Researcher: An arginine near the end of the target chain meets two tyrosines of our starting nanobody. The target is an Htaa domain-containing protein from Streptomyces, possibly just one domain of it.

The target sequence is: MGAEAAGTGDVTATPGTTPFTGADKGTWTAGEVVETASDKMKAAGAFLIHRATCDFTFSGTAPNGAAVSGKSTVALSATASRLRVGGERLLLNGDEAHDTFGNALKAVSTRPLRLP

The starting nanobody is: QVQLQESGGGLVQAGGSLRLSCAVSGITVSSAYMYWYRQAPGKQRELVAIIWGEGGKLYADSAKGRFTISRDNTKNTVYLQMDNLKPEDTAVYYCNAYVDSTDYWGQGTQVTVSS

Computed backbone of the complex, before any changes:
Amino acid sequence: MGAEAAGTGDVTATPGTTPFTGADKGTWTAGEVVETASDKMKAAGAFLIHRATCDFTFSGTAPNGAAVSGKSTVALSATASRLRVGGERLLLNGDEAHDTFGNALKAVSTRPLRLP
Amino acid sequence: QVQLQESGGGLVQAGGSLRLSCAVSGITVSSAYMYWYRQAPGKQRELVAIIWGEGGKLYADSAKGRFTISRDNTKNTVYLQMDNLKPEDTAVYYCNAYVDSTDYWGQGTQVTVSS
């Protein structure tokens, strides 16, 4: 039957637990989630969104104790929906993407507008 | 008891127009999310248009520019004006509301567009 349309503010970033290449210890930190929103379509007070990106940064150490830093960008797009609006799909509740380090973006929406 | 009843379907030549109506009882259309879907034989039901709240409207790309969703709150009725109809618009058209985790569907109205 479809899922709830995601609006601005609905994308959650979760840092991964797999260290960056060359490290055996460290942490990922999520940057700001950047959402690409419709300029006209709103549900429950928020513009509907098509995609999101987030830069994750890593700080940790190699096995020999040397400092390791890194960056990974996760891009979330609407791959589950078959509906196109203006040639592009809208993010739905449950849409997610992750990189190989486990850094993830997930759309979480309870907005009442359901899309196929 | 929520009830939805579609009307206004029929046979029309390509390039023609039809206006579908969905008469609603048991809920108030101005407070609901109201949908038009269609289903051609052997295909999945697909969204056509949505109307809601504060002038919210959404059209599937296949409908944009040719179809117009509207409502009349005093008659508690939702409309789909379909212009420049094409043979690929041939389908059963359904009115739908999703309220309190329950889908309500009309019985559908057949639209047939001849070439």
């Amino acid at each position: 039957m479809g899922a709830e349309a995601a609006g601005t503010g609905d994308v959650t970033a979760t840092p991964g637990t797999t260290p960056f290449t060359g490290a055996d210890k460290g942490t990922w930190t999520a940057g700001e989630v950047v959402e690409t929103a419709s300029d006209k379509m709103k549900a429950a007070g928020a513009f509907l969104i098509h995609r999101a990106t987030c830069d994750f940064t890593f700080s940790g150490t190699a096995p020999n104790g040397a400092a390791v830093s890194g960056k990974s960008t996760v891009a979330l797009s609407a791959t589950a929906s078959r509906l196109r609006v203006g040639g592009e799909r809208l993010l739905l509740n449950g849409d997610e993407a992750h990189d190989t380090f486990g850094n993830a973006l997930k759309a979480v929406s309870t907005r009442p507008l359901r899309l196929p | 008891q929520v009830q939805l009843q579609e009307s206004g379907g029929g046979l029309v030549q390509a390039g023609g127009s039809l206006r579908l109506s969905c008469a609603v009882s048991g809920i108030t259309v101005s407070s609901a999310y109201m949908y038009w879907y269609r289903q051609a034989p052997g295909k999945q039901r697909e969204l056509v248009a949505i109307i809601w709240g504060e002038g919210g409207k959404l059209y599937a790309d296949s409908a944009k520019g040719r179809f117009t969703i509207s409502r009349d709150n005093t008659k508690n009725t939702v409309y789909l004006q379909m212009d420049n109809l094409k043979p690929e618009d041939t389908a059963v058209y359904y009115c739908n509301a999703y309220v309190d985790s329950t889908d309500y569907w009309g019985q559908g109205t057949q639209v047939t567009v001849s070439s």

How do they fit together?

Modeller: Every structure and binding change here is a computational prediction, not an observation. Numbering runs sequentially along each chain, without an antibody scheme. That arginine is target Arg114: binder Tyr98 lies against it, and binder Tyr35 hydrogen-bonds to its backbone. The nanobody also reaches the target loops around Met41 and Arg84.

Researcher: Binder Gly56 and Ser101 have no steady contacts, and Asp103 only grazes target Met1 and Arg114. Could G56M/S101R/D103F give a tighter hold?

Modeller: Yes, a tighter hold is predicted, and this becomes the current lead. Met56 in CDR2 rests against target Met41 and Lys42, and Phe103 in CDR3 against target Met1 and Arg114. Binder Arg101 finds no steady partner, while framework Asp61 gains packing with target Gly86. The added nonpolar surface probably helps, though no single change can take the credit.

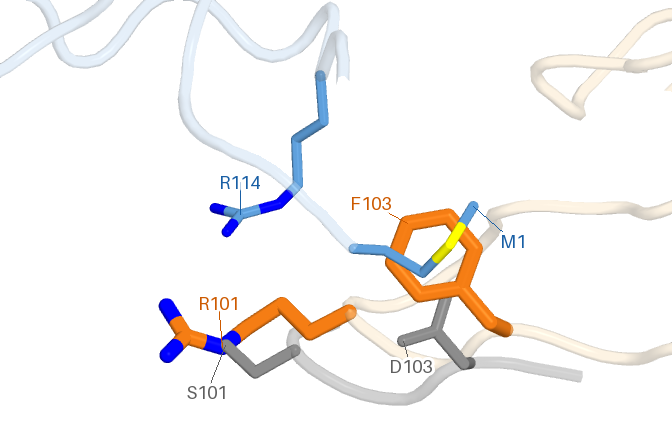
D103F and S101R with target Met1 and Arg114, showing old side chains in gray, new ones in orange and target residues in blue. In every panel, a dashed line is a polar contact in that particular model; the description keeps to bonds found in a majority of the models.

Researcher: Binder Trp52 lies against target Lys42 and Leu113, while Asp100 and Thr102 in CDR3 make no lasting contact. What is the expected outcome of W52D/D100E/T102R?

Modeller: Binding is likely improved, and all three changes carry forward. Asp52 touches target Met41, while Glu100 and Arg102 stay free. Binder Ile50 also gains contact with target Met41, and binder Tyr98 with target Pro112. Removing the bulky indole may let these neighbours settle closer, but the CDR3 changes could contribute too.

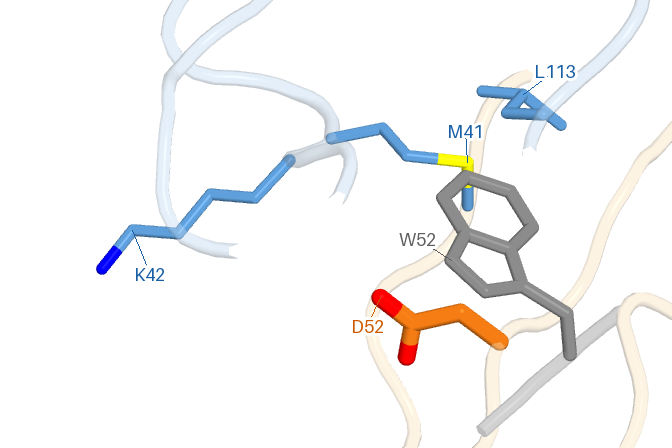
W52D with target Met41, Lys42 and Leu113.

Researcher: Tyr33 in CDR1 covers target Pro112 and Leu113. In CDR2, Ile50 meets target Met41, and Tyr59 brushes target Arg84 and Val85. Is Y33L/I50W/Y59F a gain, a loss or neutral?

Modeller: A large predicted loss. The mutant has no reliable bound pose, so its contacts are unknown. Leucine lacks tyrosine's broad ring and tryptophan could crowd target Met41; either might spoil the fit.

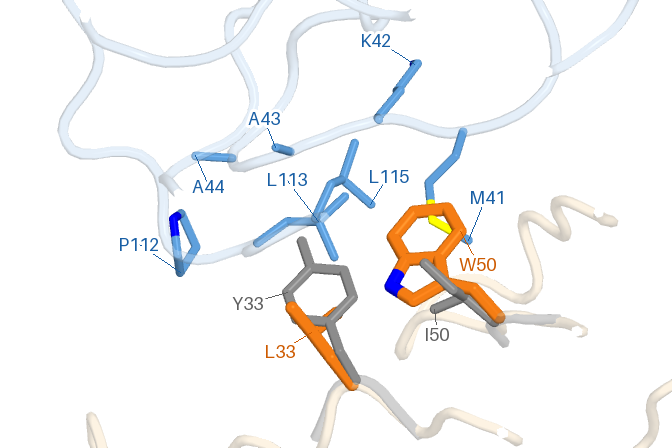
Y33L and I50W overlaid on the earlier pose, with target Met41, Pro112 and Leu113.

Researcher: Binder Ile50 touches target Met41, Tyr98 spans target Pro112 and Arg114, and Arg101 now skims target Glu4 and Thr110. Does I50L/Y98V/R101I give better affinity than the current lead?

Modeller: No, predicted affinity is far poorer, and no dependable complex emerges. Valine probably cannot span what the tyrosine ring does, and leucine's different branching may also matter.

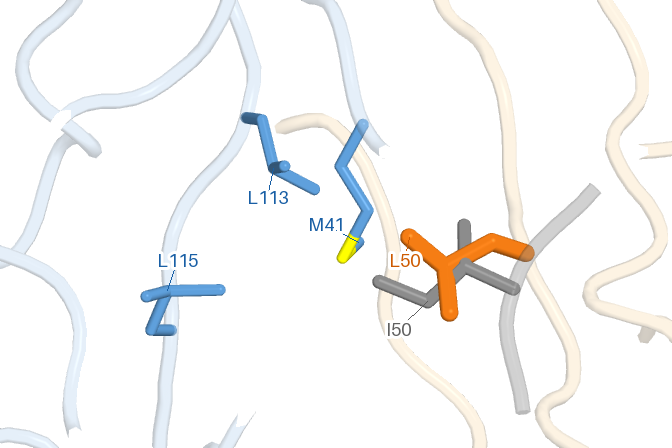
I50L with target Met41, Leu113 and Leu115.

Researcher: Binder Tyr33 sits on target Pro112 and Leu113, Tyr35 bonds to the target's Arg114 backbone, and Phe103 meets target Met1 and Arg114. If we make Y33G/Y35R/F103W, do we lose affinity?

Modeller: Yes, computed affinity falls sharply, and the placement becomes uncertain. Glycine removes a whole packing surface, while arginine brings positive charge toward target Arg114. Both are plausible causes.

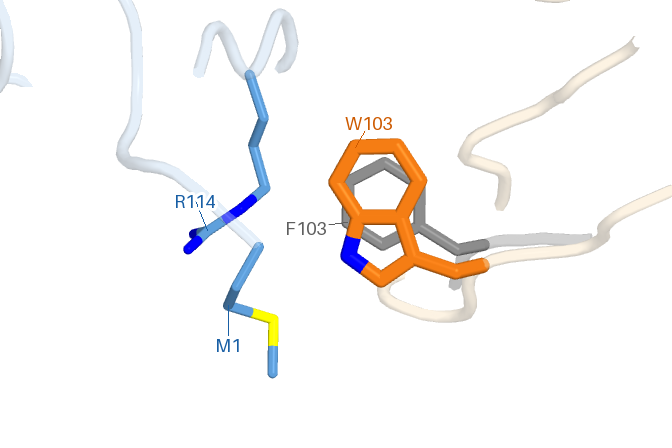
F103W overlaid on the earlier pose, with target Met1 and Arg114.

Researcher: Binder Tyr98 rests on target Pro112 and Arg114. Could Y98I alone tighten the hold?

Modeller: No, the modelled hold is much looser, with no trustworthy pose. This single change suggests that being hydrophobic is not enough here. A flat aromatic ring can lie along proline and arginine in a way that short, branched isoleucine probably cannot.

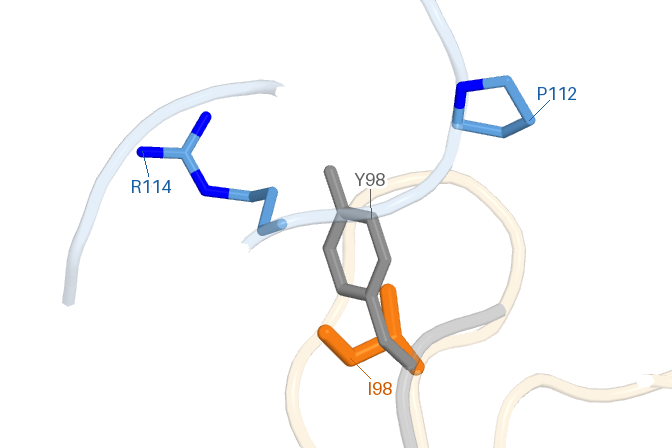
Y98I overlaid on the earlier pose, with target Pro112 and Arg114.

Researcher: In CDR2, Asp52 touches target Met41, Met56 meets target Met41 and Lys42, and Lys57 grazes target Lys40 and Met41. What should we expect from D52F/M56R/K57P?

Modeller: Binding is likely much impaired relative to the current lead, and the contacts cannot be read. Arg56 may be repelled by the target's lysines, phenylalanine restores bulk at 52, and proline could distort the backbone.

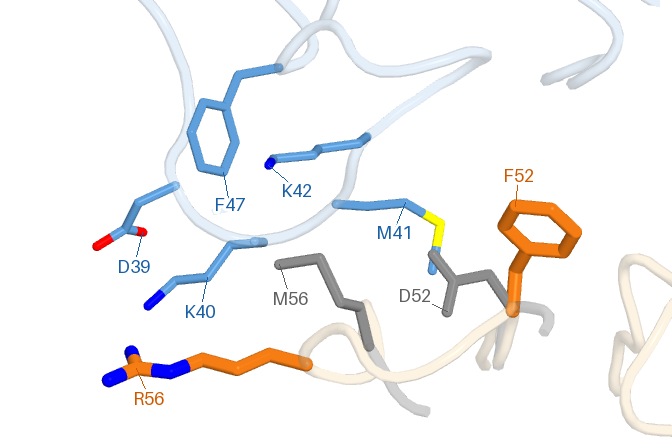
M56R and D52F overlaid on the earlier pose, with target Lys40, Met41 and Lys42.

Researcher: Gly55 in CDR2 has no steady target contact. Would you label G55E a gain, a loss or neutral?

Modeller: A predicted gain, making this the current lead. Glu55 has no steady partner either, so direct contacts do not explain it. It might restrain the loop, or favor the target's Lys40 and Lys42 through longer-range attraction.

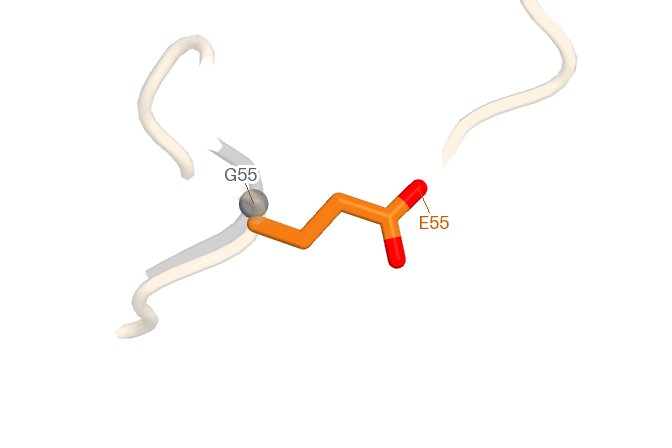
G55E, with no target residue close enough to draw.

Researcher: Binder Met56 lies against target Met41 and Lys42, Arg102 is free, and Phe103 leans on target Arg114. Does M56R/R102V/F103Y improve affinity?

Modeller: No, expected affinity is far poorer, without a credible pose. Both mutants carrying Arg56 fare badly, which fits repulsion near target Lys42, although neither isolates that change.

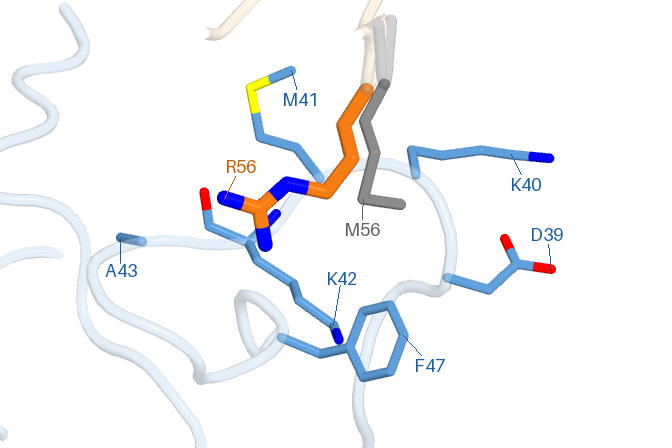
M56R overlaid on the earlier pose, with target Lys40, Met41 and Lys42.

Researcher: Binder Tyr33 now contacts target Met41, Pro112 and Leu113 and hydrogen-bonds to the target's Lys42 backbone. Tyr98 meets target Pro112 and shares target Arg114 with Phe103. Does Y33D/Y98I/F103Q cost affinity?

Modeller: Yes, predicted affinity drops steeply, and no clear binding arrangement remains. Three aromatic rings go at once. Y98I is already damaging alone in the previous lead, so the cost of the other two is uncertain.

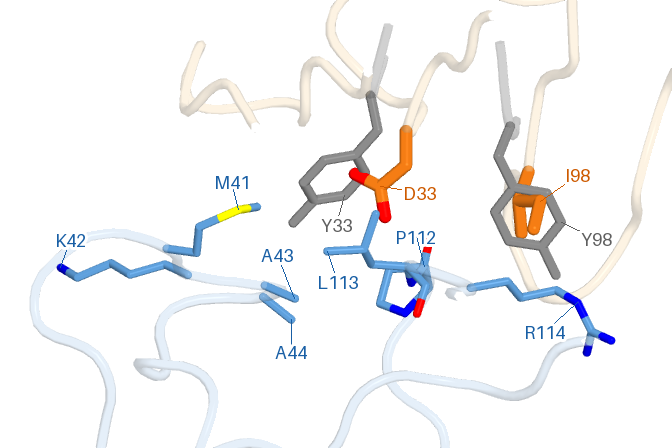
Y33D and Y98I with target Met41, Lys42, Pro112, Leu113 and Arg114.

Researcher: Take those same binder rings, which cover target Met41 and Pro112 through Arg114. Could Y33R/Y98N/F103L grip more tightly?

Modeller: No, a far looser grip is predicted, with the pose unresolved. These replacements can still hydrogen-bond or pack, but probably cannot reproduce the rings' shapes.

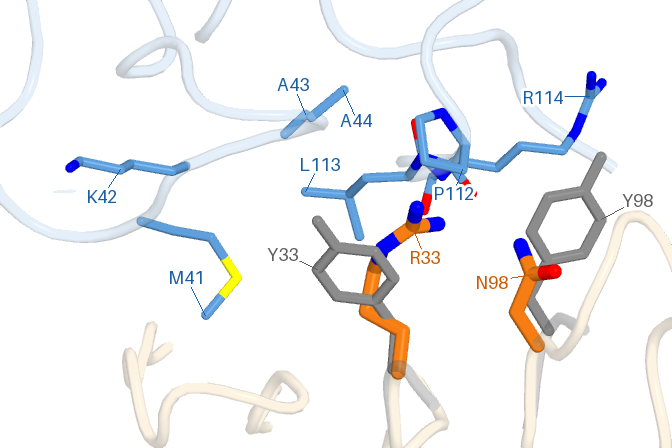
Y33R and Y98N overlaid on the earlier pose, with target Met41, Pro112, Leu113 and Arg114.

Researcher: Binder Ile50 meets target Met41, Tyr98 meets target Pro112 and Arg114, and Phe103 adjoins that arginine too. What is the outlook for I50R/Y98R/F103Q?

Modeller: Binding is likely severely impaired, and the nanobody cannot be placed reliably. Arg50 would put charge into a nonpolar contact, and Arg98 would face the target's own arginine, so both may be costly.

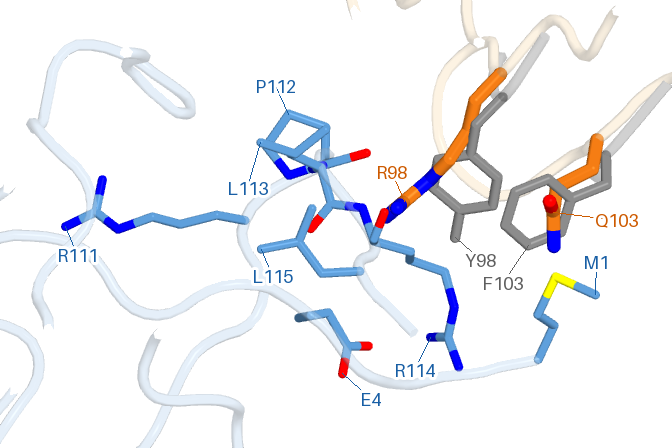
Y98R and F103Q overlaid on the earlier pose, with target Met1, Pro112 and Arg114.

Researcher: Val99 in CDR3 makes no lasting contact with the target. Is V99S a gain, a loss or neutral?

Modeller: A large computed loss, with no convincing pose. Target contacts do not account for it. Valine may support the loop shape that positions binder Tyr98 and Phe103, a job that small, polar serine could do less well.

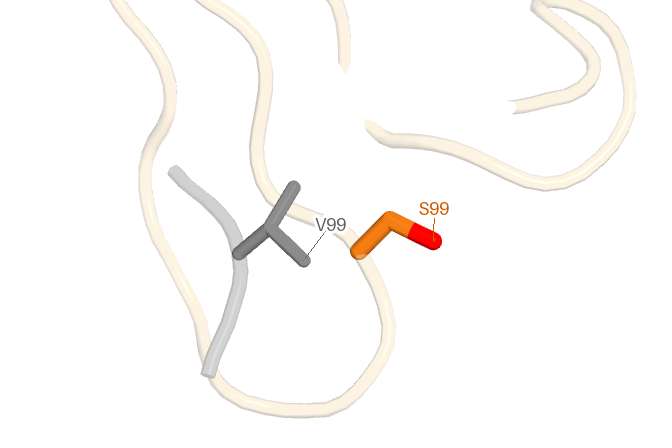
V99S, with no target residue near enough to show.

Researcher: Binder Tyr59 only brushes target Arg84 and Val85. Does Y59L have better affinity than the current lead?

Modeller: No, its modelled affinity is far poorer. Leu59 has no steady target contact, and binder Tyr33 loses its packing against target Met41. Binder Lys64 also no longer sits near target Lys40, but separating those like charges evidently does not compensate. The tyrosine may help set how the wider binding face sits.

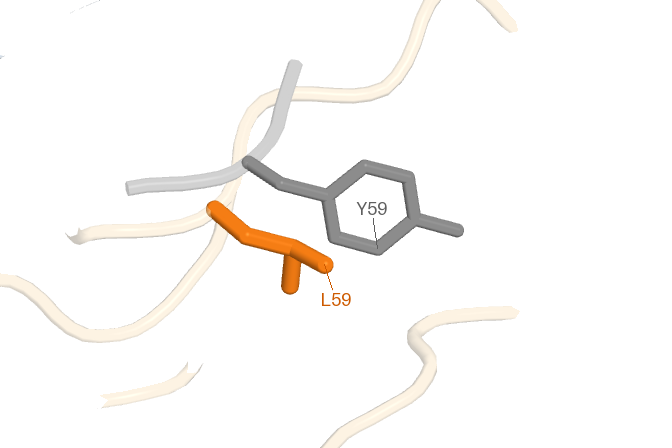
Y59L, with no target residue close enough to draw.

Researcher: Binder Tyr33 bridges target Met41, Pro112 and Leu113 and bonds to the target's Lys42 backbone. Tyr35 touches target Leu113 and bonds to the target's Arg114 backbone, while Tyr59 skims target Arg84 and Val85. Do we lose affinity with Y33L/Y35F/Y59W?

Modeller: Yes, expected affinity falls a long way, leaving no reliable pose. Neither Leu33 nor Phe35 has a hydroxyl for those backbone bonds, a plausible cause, though the larger ring at 59 may contribute.

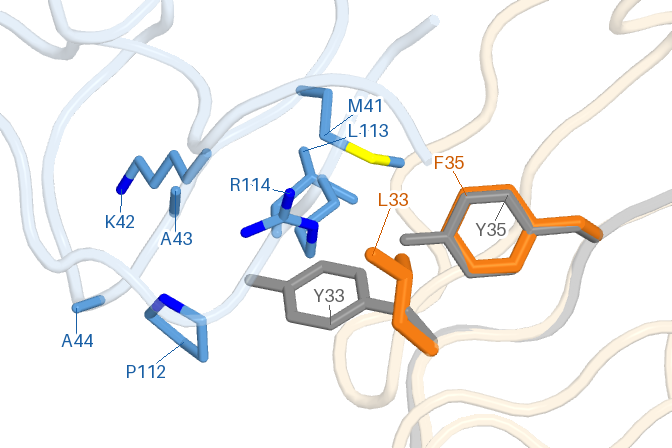
Y33L and Y35F overlaid on the earlier pose, with target Lys42, Pro112, Leu113 and Arg114.

Researcher: Binder Tyr35 engages target Leu113 and Arg114, Ile51 grazes target Met41, and Phe103 rests on target Arg114. Could Y35W/I51S/F103R strengthen the hold?

Modeller: No, the predicted hold is much weaker and the geometry uncertain. Tryptophan may be too large at 35, serine may loosen CDR2, and Arg103 could repel target Arg114.

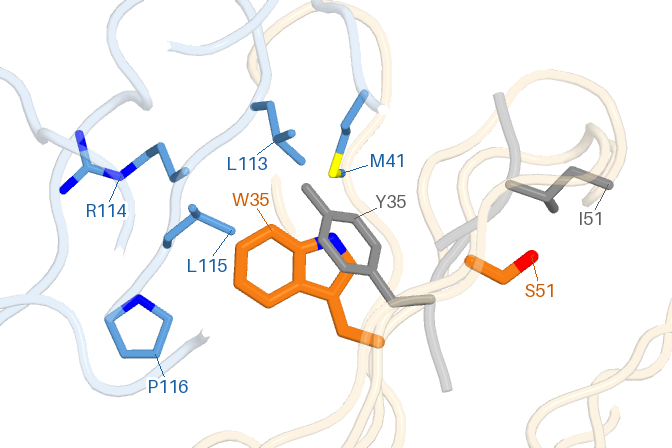
Y35W and I51S with target Met41, Leu113 and Arg114.

Researcher: Binder Ile50 presses on target Met41, which Ile51 only just reaches, and Tyr98 covers target Pro112 and Arg114. What is expected of I50W/I51V/Y98H?

Modeller: Binding is likely greatly impaired, with no dependable complex, so the current lead stays. Tryptophan may overfill position 50, and histidine's smaller, more polar ring may be a poor substitute at 98.

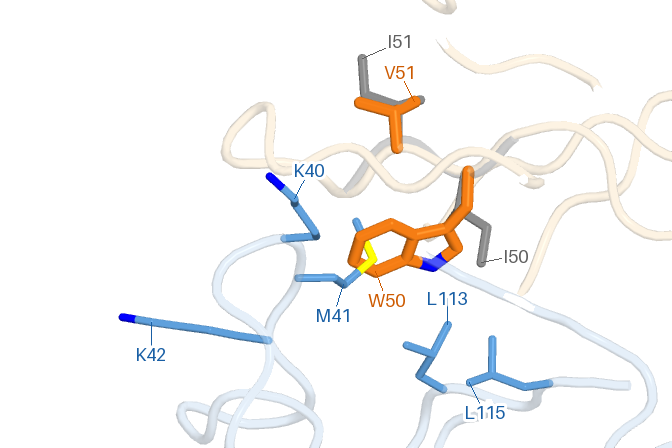
I50W and I51V overlaid on the earlier pose, with target Met41, Leu113 and Leu115.

Researcher: Which design is best overall?

Modeller: The one carrying W52D/G55E/G56M/D100E/S101R/T102R/D103F. It is predicted to bind far better than the start, with moderate confidence in its interface.

Its sequence is: QVQLQESGGGLVQAGGSLRLSCAVSGITVSSAYMYWYRQAPGKQRELVAIIDGEEMKLYADSAKGRFTISRDNTKNTVYLQMDNLKPEDTAVYYCNAYVERRFYWGQGTQVTVSS

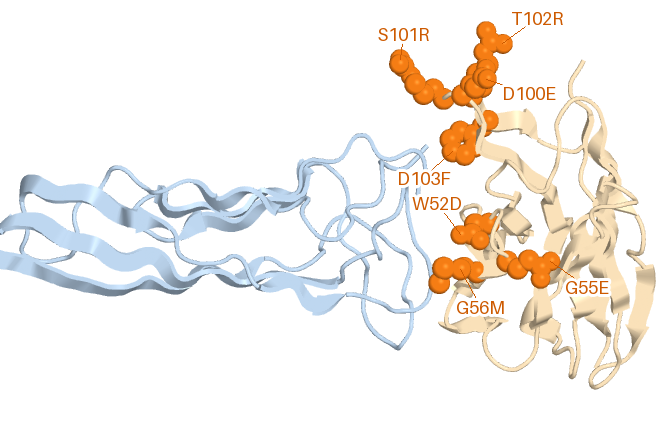
The final complex, with the target pale blue, the binder pale orange and side chains that differ from the start as orange spheres.

Researcher: What does this target want from a binder?

Modeller: The predictions favor aromatic rings along target Pro112 to Arg114. Binder Tyr98 has the clearest support, with Phe103 sharing the arginine, while binder Tyr33 and Tyr35 combine packing with hydrogen bonds to the target backbone. Around target Met41, they favor medium-sized hydrophobic side chains at binder Ile50, Met56 and Leu58, beside a small Asp52. The framework contributes too: Leu47 meets target Leu83 and Pro116, Asp61 bonds to the backbone of target Arg84, Gly86 and Gly87, Gln44 bonds to target Arg82, and Tyr37 and Trp105 meet target Met1.

They also favor binder Glu55, Tyr59 and Val99, despite little or no direct contact. They argue against giving up the interface tyrosines, enlarging binder position 50, or placing arginine opposite target Lys42 or Arg114, though most of those warnings rest on mutants with several changes at once.